Minibinder design against a bacterial phage tail assembly protein

Target sequence: MANLSFNFNKIKRTYFNVTLKDGSVLQVKMPTKNTFGKVQALNRLQQDENADVGDVIDTMAGVMADCLSNNLNGIKVNAEQIADDYDIEEMTAFIAEYYEKFVGGIQNNPN

Starting binder: SRRRRLRRSDRDLRRILRRLERYLERRADEIRRRYSDEDDGARAVVSVYEALIAVLRYLIRLLD

Computed backbone of the complex, before any changes:
Amino acid sequence: MANLSFNFNKIKRTYFNVTLKDGSVLQVKMPTKNTFGKVQALNRLQQDENADVGDVIDTMAGVMADCLSNNLNGIKVNAEQIADDYDIEEMTAFIAEYYEKFVGGIQNNPN
Amino acid sequence: SRRRRLRRSDRDLRRILRRLERYLERRADEIRRRYSDEDDGARAVVSVYEALIAVLRYLIRLLD
Repeated sequence: MANLSFNFNKIKRTYFNVTLKDGSVLQVKMPTKNTFGKVQALNRLQQDENADVGDVIDTMAGVMADCLSNNLNGIKVNAEQIADDYDIEEMTAFIAEYYEKFVGGIQNNPN
Repeated sequence: SRRRRLRRSDRDLRRILRRLERYLERRADEIRRRYSDEDDGARAVVSVYEALIAVLRYLIRLLD
């Protein structure tokens, strides 16, 4: 066994502050495999002949809520509340910026 | 289907969706230009933008 130890709780983590419409601030973490996986639900919608505008909005809100729930605050963000409080422009802008902010995030802290 | 009765709001929504589609296309093109084709992070983000674009195009078709 190694003489050294590794503690996942002591790793410094890249995050950014997201201020929700109610003024609360979340420390949102980098995308994970799970947050990228939810994007696949969007791809499935284009294959669903019966999906309507509401279904698309609910799915986008699910993606956004999952991204926001990936935070250091231990807060679960409810997708239904996102769908109620945010419009499609706001959700699209957030999802795009979230992933773009982390496109160089693996590389934003070059050594 | 059950949203067909929203024709006036449909035109406004369709305009917003096309604007968002173009915005995402520009963002994806910038990422493709700025980062290597082999950058796994950039490829992943582009795939997210492509998924969003596909959904926006689907919505536009629903509103026609």

All structures and effects on binding described here are a model's predictions, presumably reasonable but not measured.

1. The binder variant p.Arg3Asn + p.Asp39Glu was predicted to bind about as well as the starting design, which remained the current lead. Both mutations lay in loops. Arg3 had only grazed target Asp52, and Asp39 had hydrogen-bonded to target Gln107. Neither replacement kept a steady contact, suggesting that these interactions contributed little.

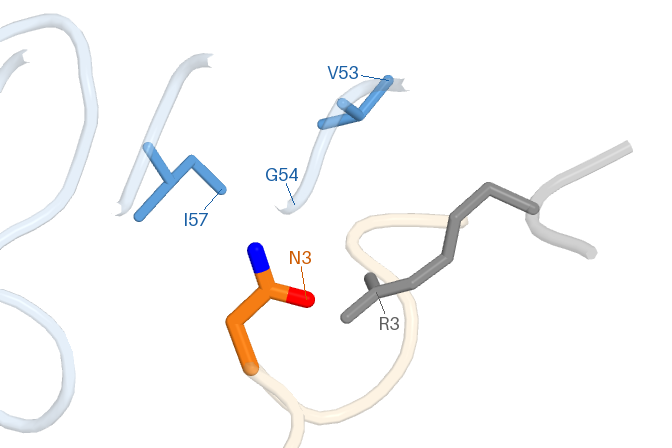
p.Arg3Asn near target Val53, Gly54 and Ile57, with the old binder overlaid on the new pose (old side chain gray, new orange, target blue). In every panel, a dashed line is a polar contact in that particular model; a bond that most other predictions lack is treated as absent in the text.

2. The variant p.Leu20Phe + p.Val45Thr came out behind in the prediction and was dropped. Leu20 in helix 1 had rested against target Glu89 and Thr92, and Val45 in helix 2 against target Tyr99 and Val103. The model could not place the variant reliably, leaving it unclear whether the added bulk or the added polarity was responsible.

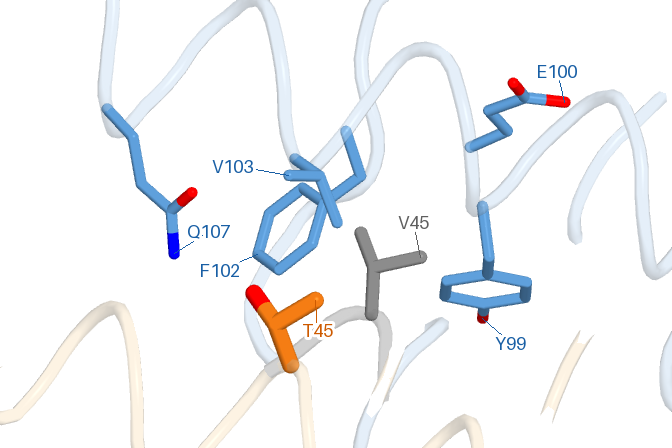
p.Val45Thr with target Tyr99, Glu100, Phe102, Val103 and Gln107.

3. With p.Asp39Ala, predicted binding was essentially unchanged, as was the current lead. Alanine gave up the hydrogen bond to target Gln107 and merely brushed that residue, again suggesting that the bond was dispensable.

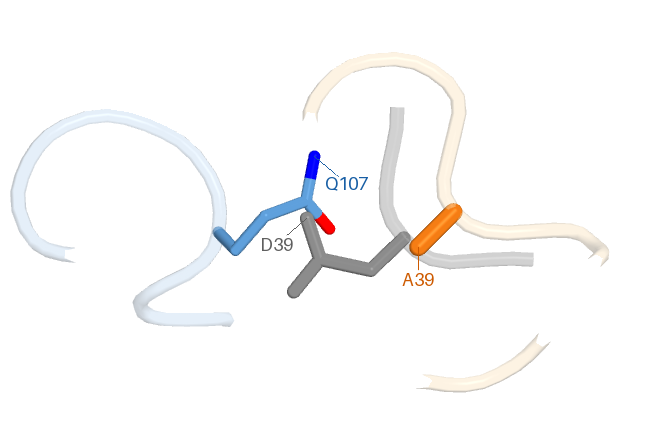
p.Asp39Ala beside target Gln107.

4. The pair p.Leu20Phe + p.Val45Ile was predicted to diminish binding and was set aside. Once more, no reliable pose emerged. Keeping position 45 hydrophobic had not helped, so suspicion fell on the shared Phe20, whose rigid ring might fit poorly against target Glu89 and Thr92.

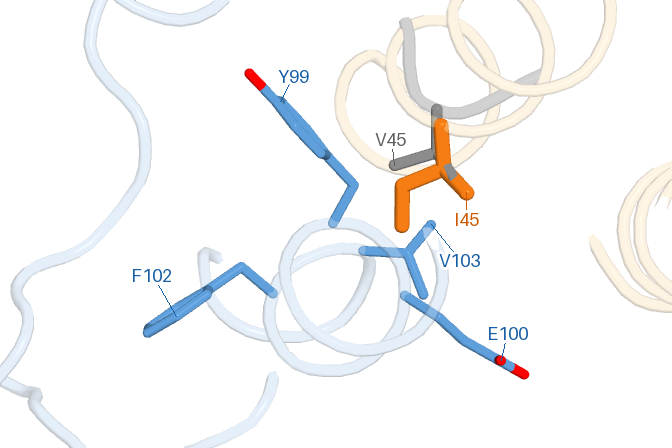
p.Val45Ile, overlaid on the earlier pose, near target Tyr99, Glu100, Phe102 and Val103.

5. Alone, p.Val45Thr came out level in the prediction and was not kept. Threonine, shaped much like valine, preserved the packing against target Tyr99 and Val103 and added a hydrogen bond to the Tyr99 backbone. This tolerance pointed to Phe20 as the main liability in variant 2.

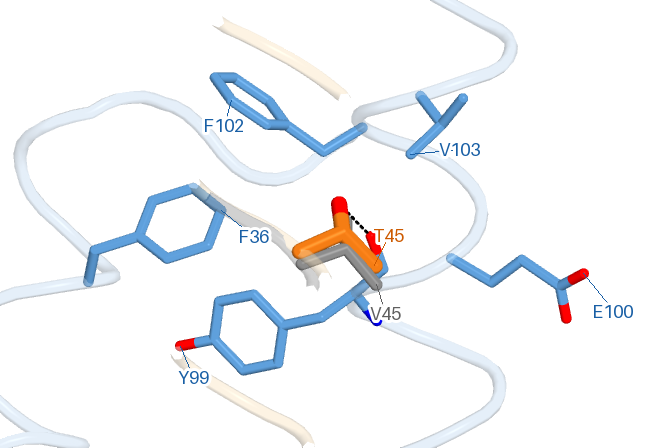
p.Val45Thr among target Phe36, Tyr99, Glu100, Phe102 and Val103.

6. The variant p.Arg5Trp + p.Leu17Ala was predicted to boost binding greatly and became the current lead. Arg5, in the N-terminal loop, had made no steady contact, whereas tryptophan lay against target Ile57. Ala17 in helix 1 lost leucine's contact with target Ile88. Elsewhere, binder Arg4 gained a hydrogen bond to the backbone of target Asp84, and binder Val55 and Leu63 reached target Leu45 and Val53, respectively. The large indole plausibly anchored the loop on a hydrophobic patch, although the smaller Ala17 may also have helped the helices settle.

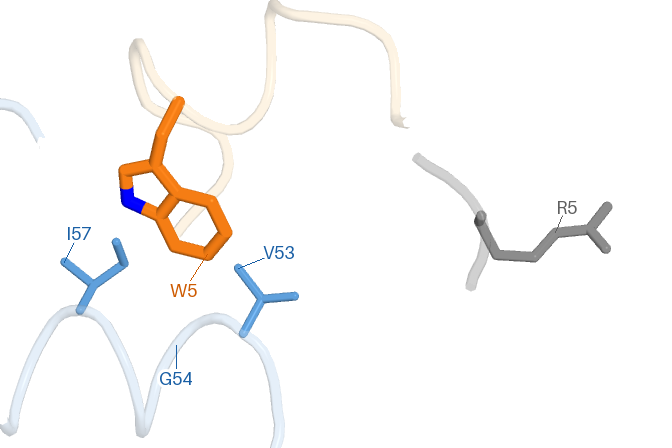
p.Arg5Trp near target Val53, Gly54 and Ile57, with the old binder overlaid on the new pose.

7. By the model, p.Ile31Val + p.Tyr49Arg was less likely to bind than the current lead, and it was discarded. Shortening Ile31 in helix 1 removed its packing against target Glu100. Arg49 in helix 2 kept tyrosine's packing and backbone hydrogen bond at target Ala96, and exchanged a hydrogen bond to Glu100 for a salt bridge. Binder Val45 also lost touch with target Tyr99. The new charge pair apparently could not make up for the lost packing.

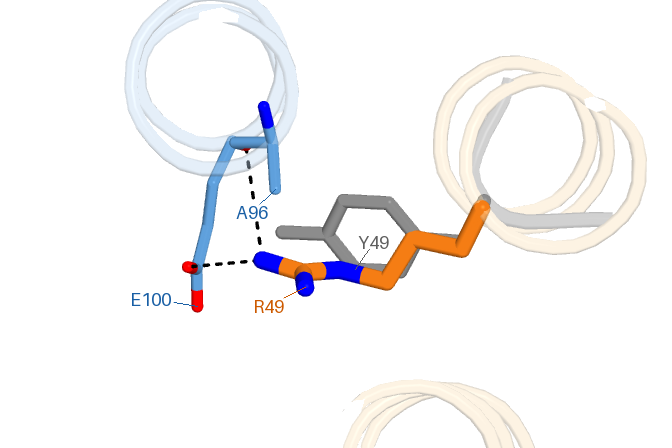
p.Tyr49Arg with target Ala96 and Glu100.

8. The combination p.Arg4Pro + p.Ser47Ala was predicted to bind better and took over as the current lead. Arg4 had hydrogen-bonded to the backbone of target Asp84 and Tyr86; proline instead packed along target Asp85, Tyr86 and Asp87. Binder Arg3 gained a salt bridge to target Asp58, and binder Val55 reached target Met60. Position 47 in helix 2 made no steady contact before or after. Proline may have stiffened the loop and alanine stabilized the helix, but their contributions were not separated.

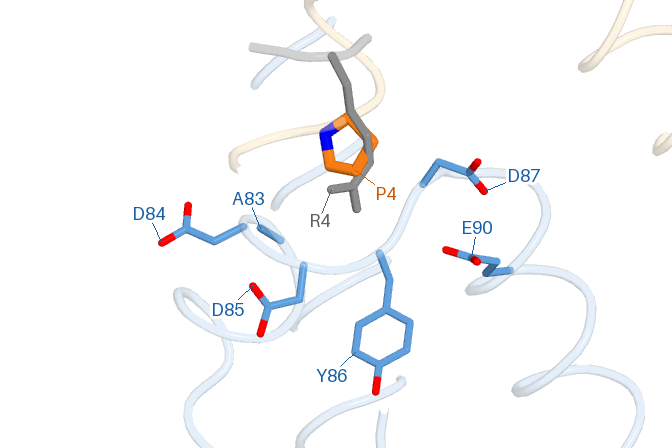
p.Arg4Pro with target Ala83, Asp84, Asp85, Tyr86, Asp87 and Glu90.

9. For p.Arg8Ile + p.Leu52Tyr, predicted binding hardly moved, and the current lead stood. Ile8 in the loop gave up arginine's salt bridge to target Asp87. In helix 2, Tyr52 retained leucine's contacts with target Leu42 and Ile95 while trading Ala96 for Met60. The site seemed to have room for a ring, though a gain at one position could have masked a loss at the other.

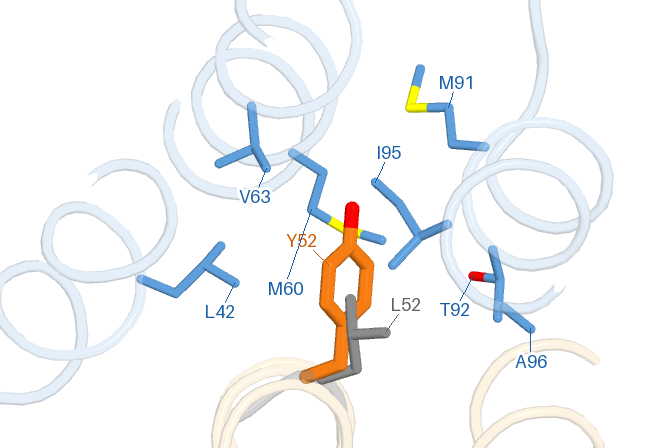
p.Leu52Tyr among target Leu42, Met60, Val63, Met91, Thr92, Ile95 and Ala96.

10. The variant p.Pro4Ser + p.Arg27Asp came out far behind in the prediction and was dropped. Serine lost proline's packing along target Asp85 to Asp87, and the salt bridge from binder Arg3 to target Asp58 disappeared. In helix 1, Asp27 lost arginine's salt bridge to target Glu100 and brought a like charge to that region. A looser loop, charge repulsion or both could explain the result.

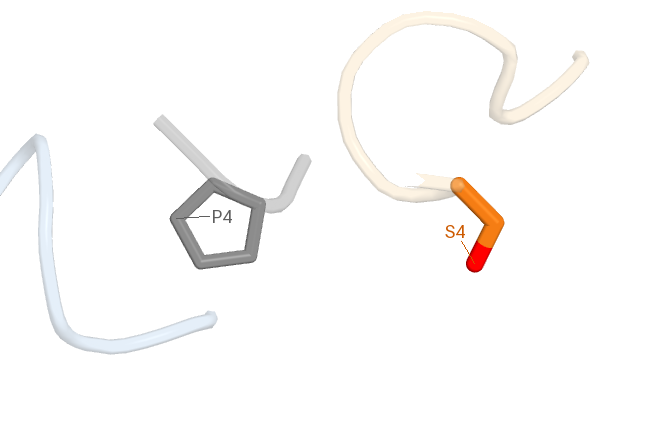
p.Pro4Ser, with the old binder overlaid on the new pose and no target residue close enough to draw.

11. With p.Leu13Ile + p.Val48Phe, the binder was predicted to bind much worse, so neither mutation was retained. Leu13 in helix 1 had lightly touched target Val53 and Ile88, and isoleucine held neither contact. Phe48 in helix 2 kept valine's contacts with target Phe36, Val39 and Tyr99 and added Leu42 and Ile95, while binder Val55 lost target Met60. Despite touching more, the ring may have crowded this hydrophobic site. The less helix-friendly Ile13 could also have contributed.

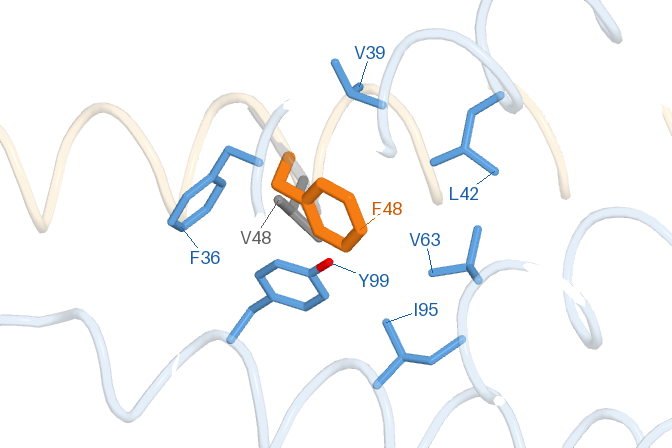
p.Val48Phe among target Phe36, Val39, Leu42, Val63, Ile95 and Tyr99.

12. The pair p.Ile16Asp + p.Leu52Gln was predicted to boost binding and became the current lead. Ile16 in helix 1 had only skimmed target Ile88 and Glu89, and aspartate still skimmed Ile88. Gln52 gave up leucine's packing on target Leu42 and Ala96, kept Ile95, and hydrogen-bonded to the backbone of target Thr92. Binder Tyr49 gained packing on target Glu100, while binder Arg8 lost its salt bridge to target Asp87. Glutamine's amide may have paid for its burial by finding a backbone partner, though Asp16 could share the credit.

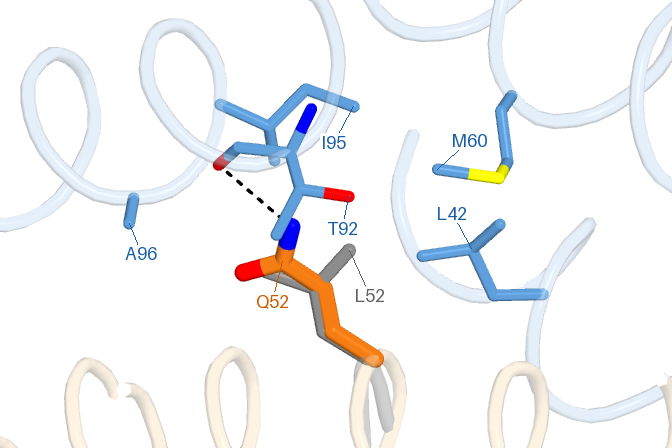
p.Leu52Gln with target Leu42, Met60, Thr92, Ile95 and Ala96.

13. By the model, p.Arg19His + p.Leu20Trp was far less likely to bind, and it was rejected. The shorter, largely neutral His19 lost arginine's salt bridge to target Glu89. Trp20 kept leucine's contacts with target Glu89 and Thr92 but traded Ile88 for Ala93, and binder Leu13 also lost target Ile88. As with phenylalanine, an aromatic ring seemed too bulky at position 20, although the missing salt bridge may have mattered too.

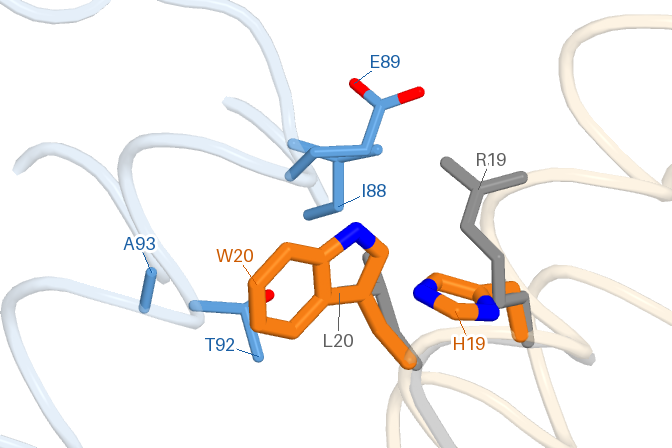
p.Arg19His + p.Leu20Trp with target Ile88, Glu89, Thr92 and Ala93.

14. The single mutation p.Leu6Gln came out ahead in the prediction and was carried forward as the current lead. Neither residue at this loop position touched the target steadily, so contacts did not explain the gain. A polar side chain may simply have suited a position facing solvent.

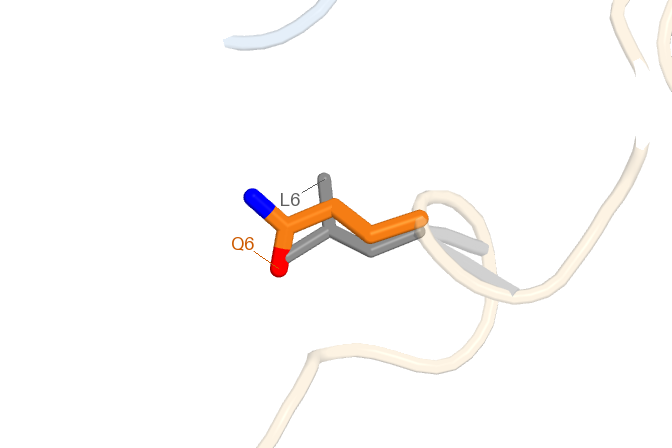
p.Leu6Gln, with no target residue close enough to draw.

15. The charge reversal p.Arg34Glu made little difference to predicted binding and was not adopted. This helix 1 position had no steady target contact with either side chain, which probably explained its indifference to charge.

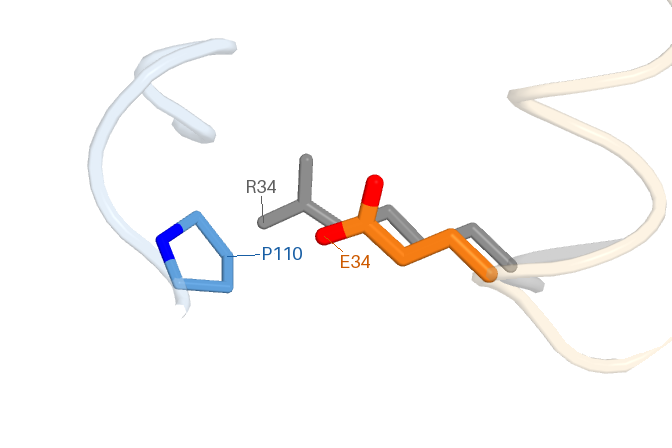
p.Arg34Glu near target Pro110.

16. The variant p.Arg14Lys + p.Glu38Asp was predicted to bind much like the current lead, which stayed in place. Both mutations, in helix 1 and the loop after it, preserved charge at positions without steady target contacts. Binder Tyr58 exchanged a backbone hydrogen bond with target Ala51 for packing on target Leu45, with no evident net effect.

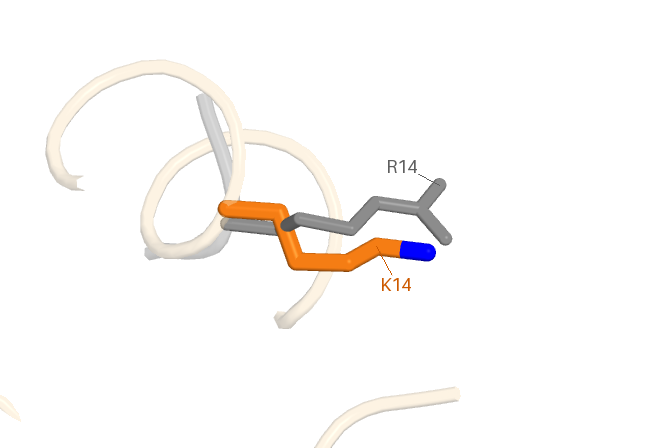
p.Arg14Lys, with no target residue close enough to draw.

17. The pair p.Ala44Ile + p.Gln52Leu was predicted to bind worse and was not kept. Ile44 in helix 2 added target Tyr99 to alanine's contact with Phe36, but binder Val45 lost Phe36 and binder Tyr49 lost its packing on target Glu100. Leu52 regained target Leu42 and kept Ile95, while forfeiting the hydrogen bond to the Thr92 backbone. This fitted a preference for glutamine at position 52, although crowding by Ile44 was also possible.

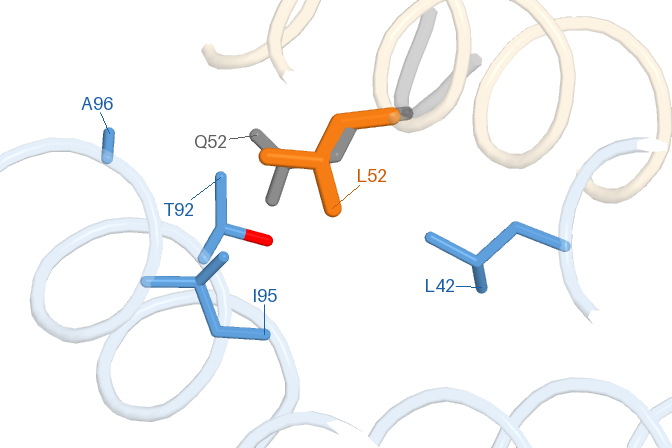
p.Gln52Leu with target Leu42, Thr92, Ile95 and Ala96.

The best design overall was variant 14, carrying p.Arg4Pro + p.Arg5Trp + p.Leu6Gln + p.Ile16Asp + p.Leu17Ala + p.Ser47Ala + p.Leu52Gln. It was predicted to bind far better than the starting design, with a confidently modelled interface.

Final binder: SRRPWQRRSDRDLRRDARRLERYLERRADEIRRRYSDEDDGARAVVAVYEAQIAVLRYLIRLLD

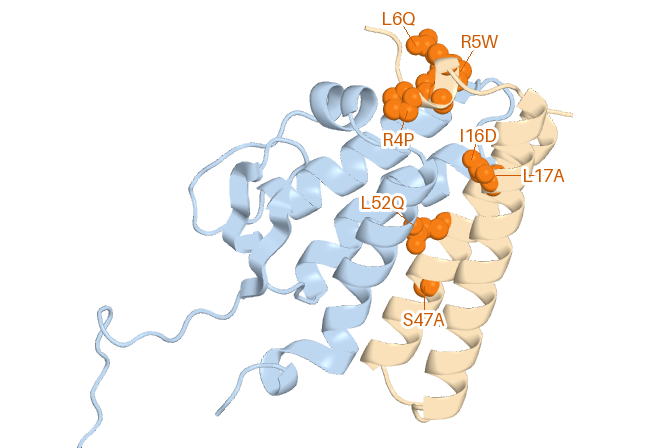
The final complex, with the target pale blue, the binder pale orange and side chains that differ from the start as orange spheres.

Overall, the predictions favored a compact hydrophobic face on helix 2. Binder Ala44, Val45 and Val48 covered the target surface around Phe36, Val39, Tyr99 and Val103, while binder Val55, Tyr58, Leu59, Leu62 and Leu63 extended the interface over target Leu42, Leu45, Val53 and Val56. Polar groups fitted where they had partners: binder Tyr49 with target Glu100, Gln52 with the target's Thr92 backbone, and Tyr58 with its Asp48 and Ala51 backbone.

On helix 1, the predictions favored leucine at position 20 against target Ile88, Glu89 and Thr92, with binder Arg19 and Arg27 pairing with target Glu89 and Glu100. In the N-terminal loop, they favored a rigid Pro4 against target Tyr86 and Asp87, an aromatic Trp5 on target Val53, Gly54 and Ile57, and a polar residue at position 6. Binder positions 14, 34, 38 and 39 tolerated the substitutions tried.

The clearest thing to avoid was an aromatic ring at binder position 20. Extra bulk at 44 or 48, loss of Pro4 or the helix 1 salt bridges, and the combination of Val31 with Arg49 also accompanied weaker predicted binding, though each was seen only in a paired variant.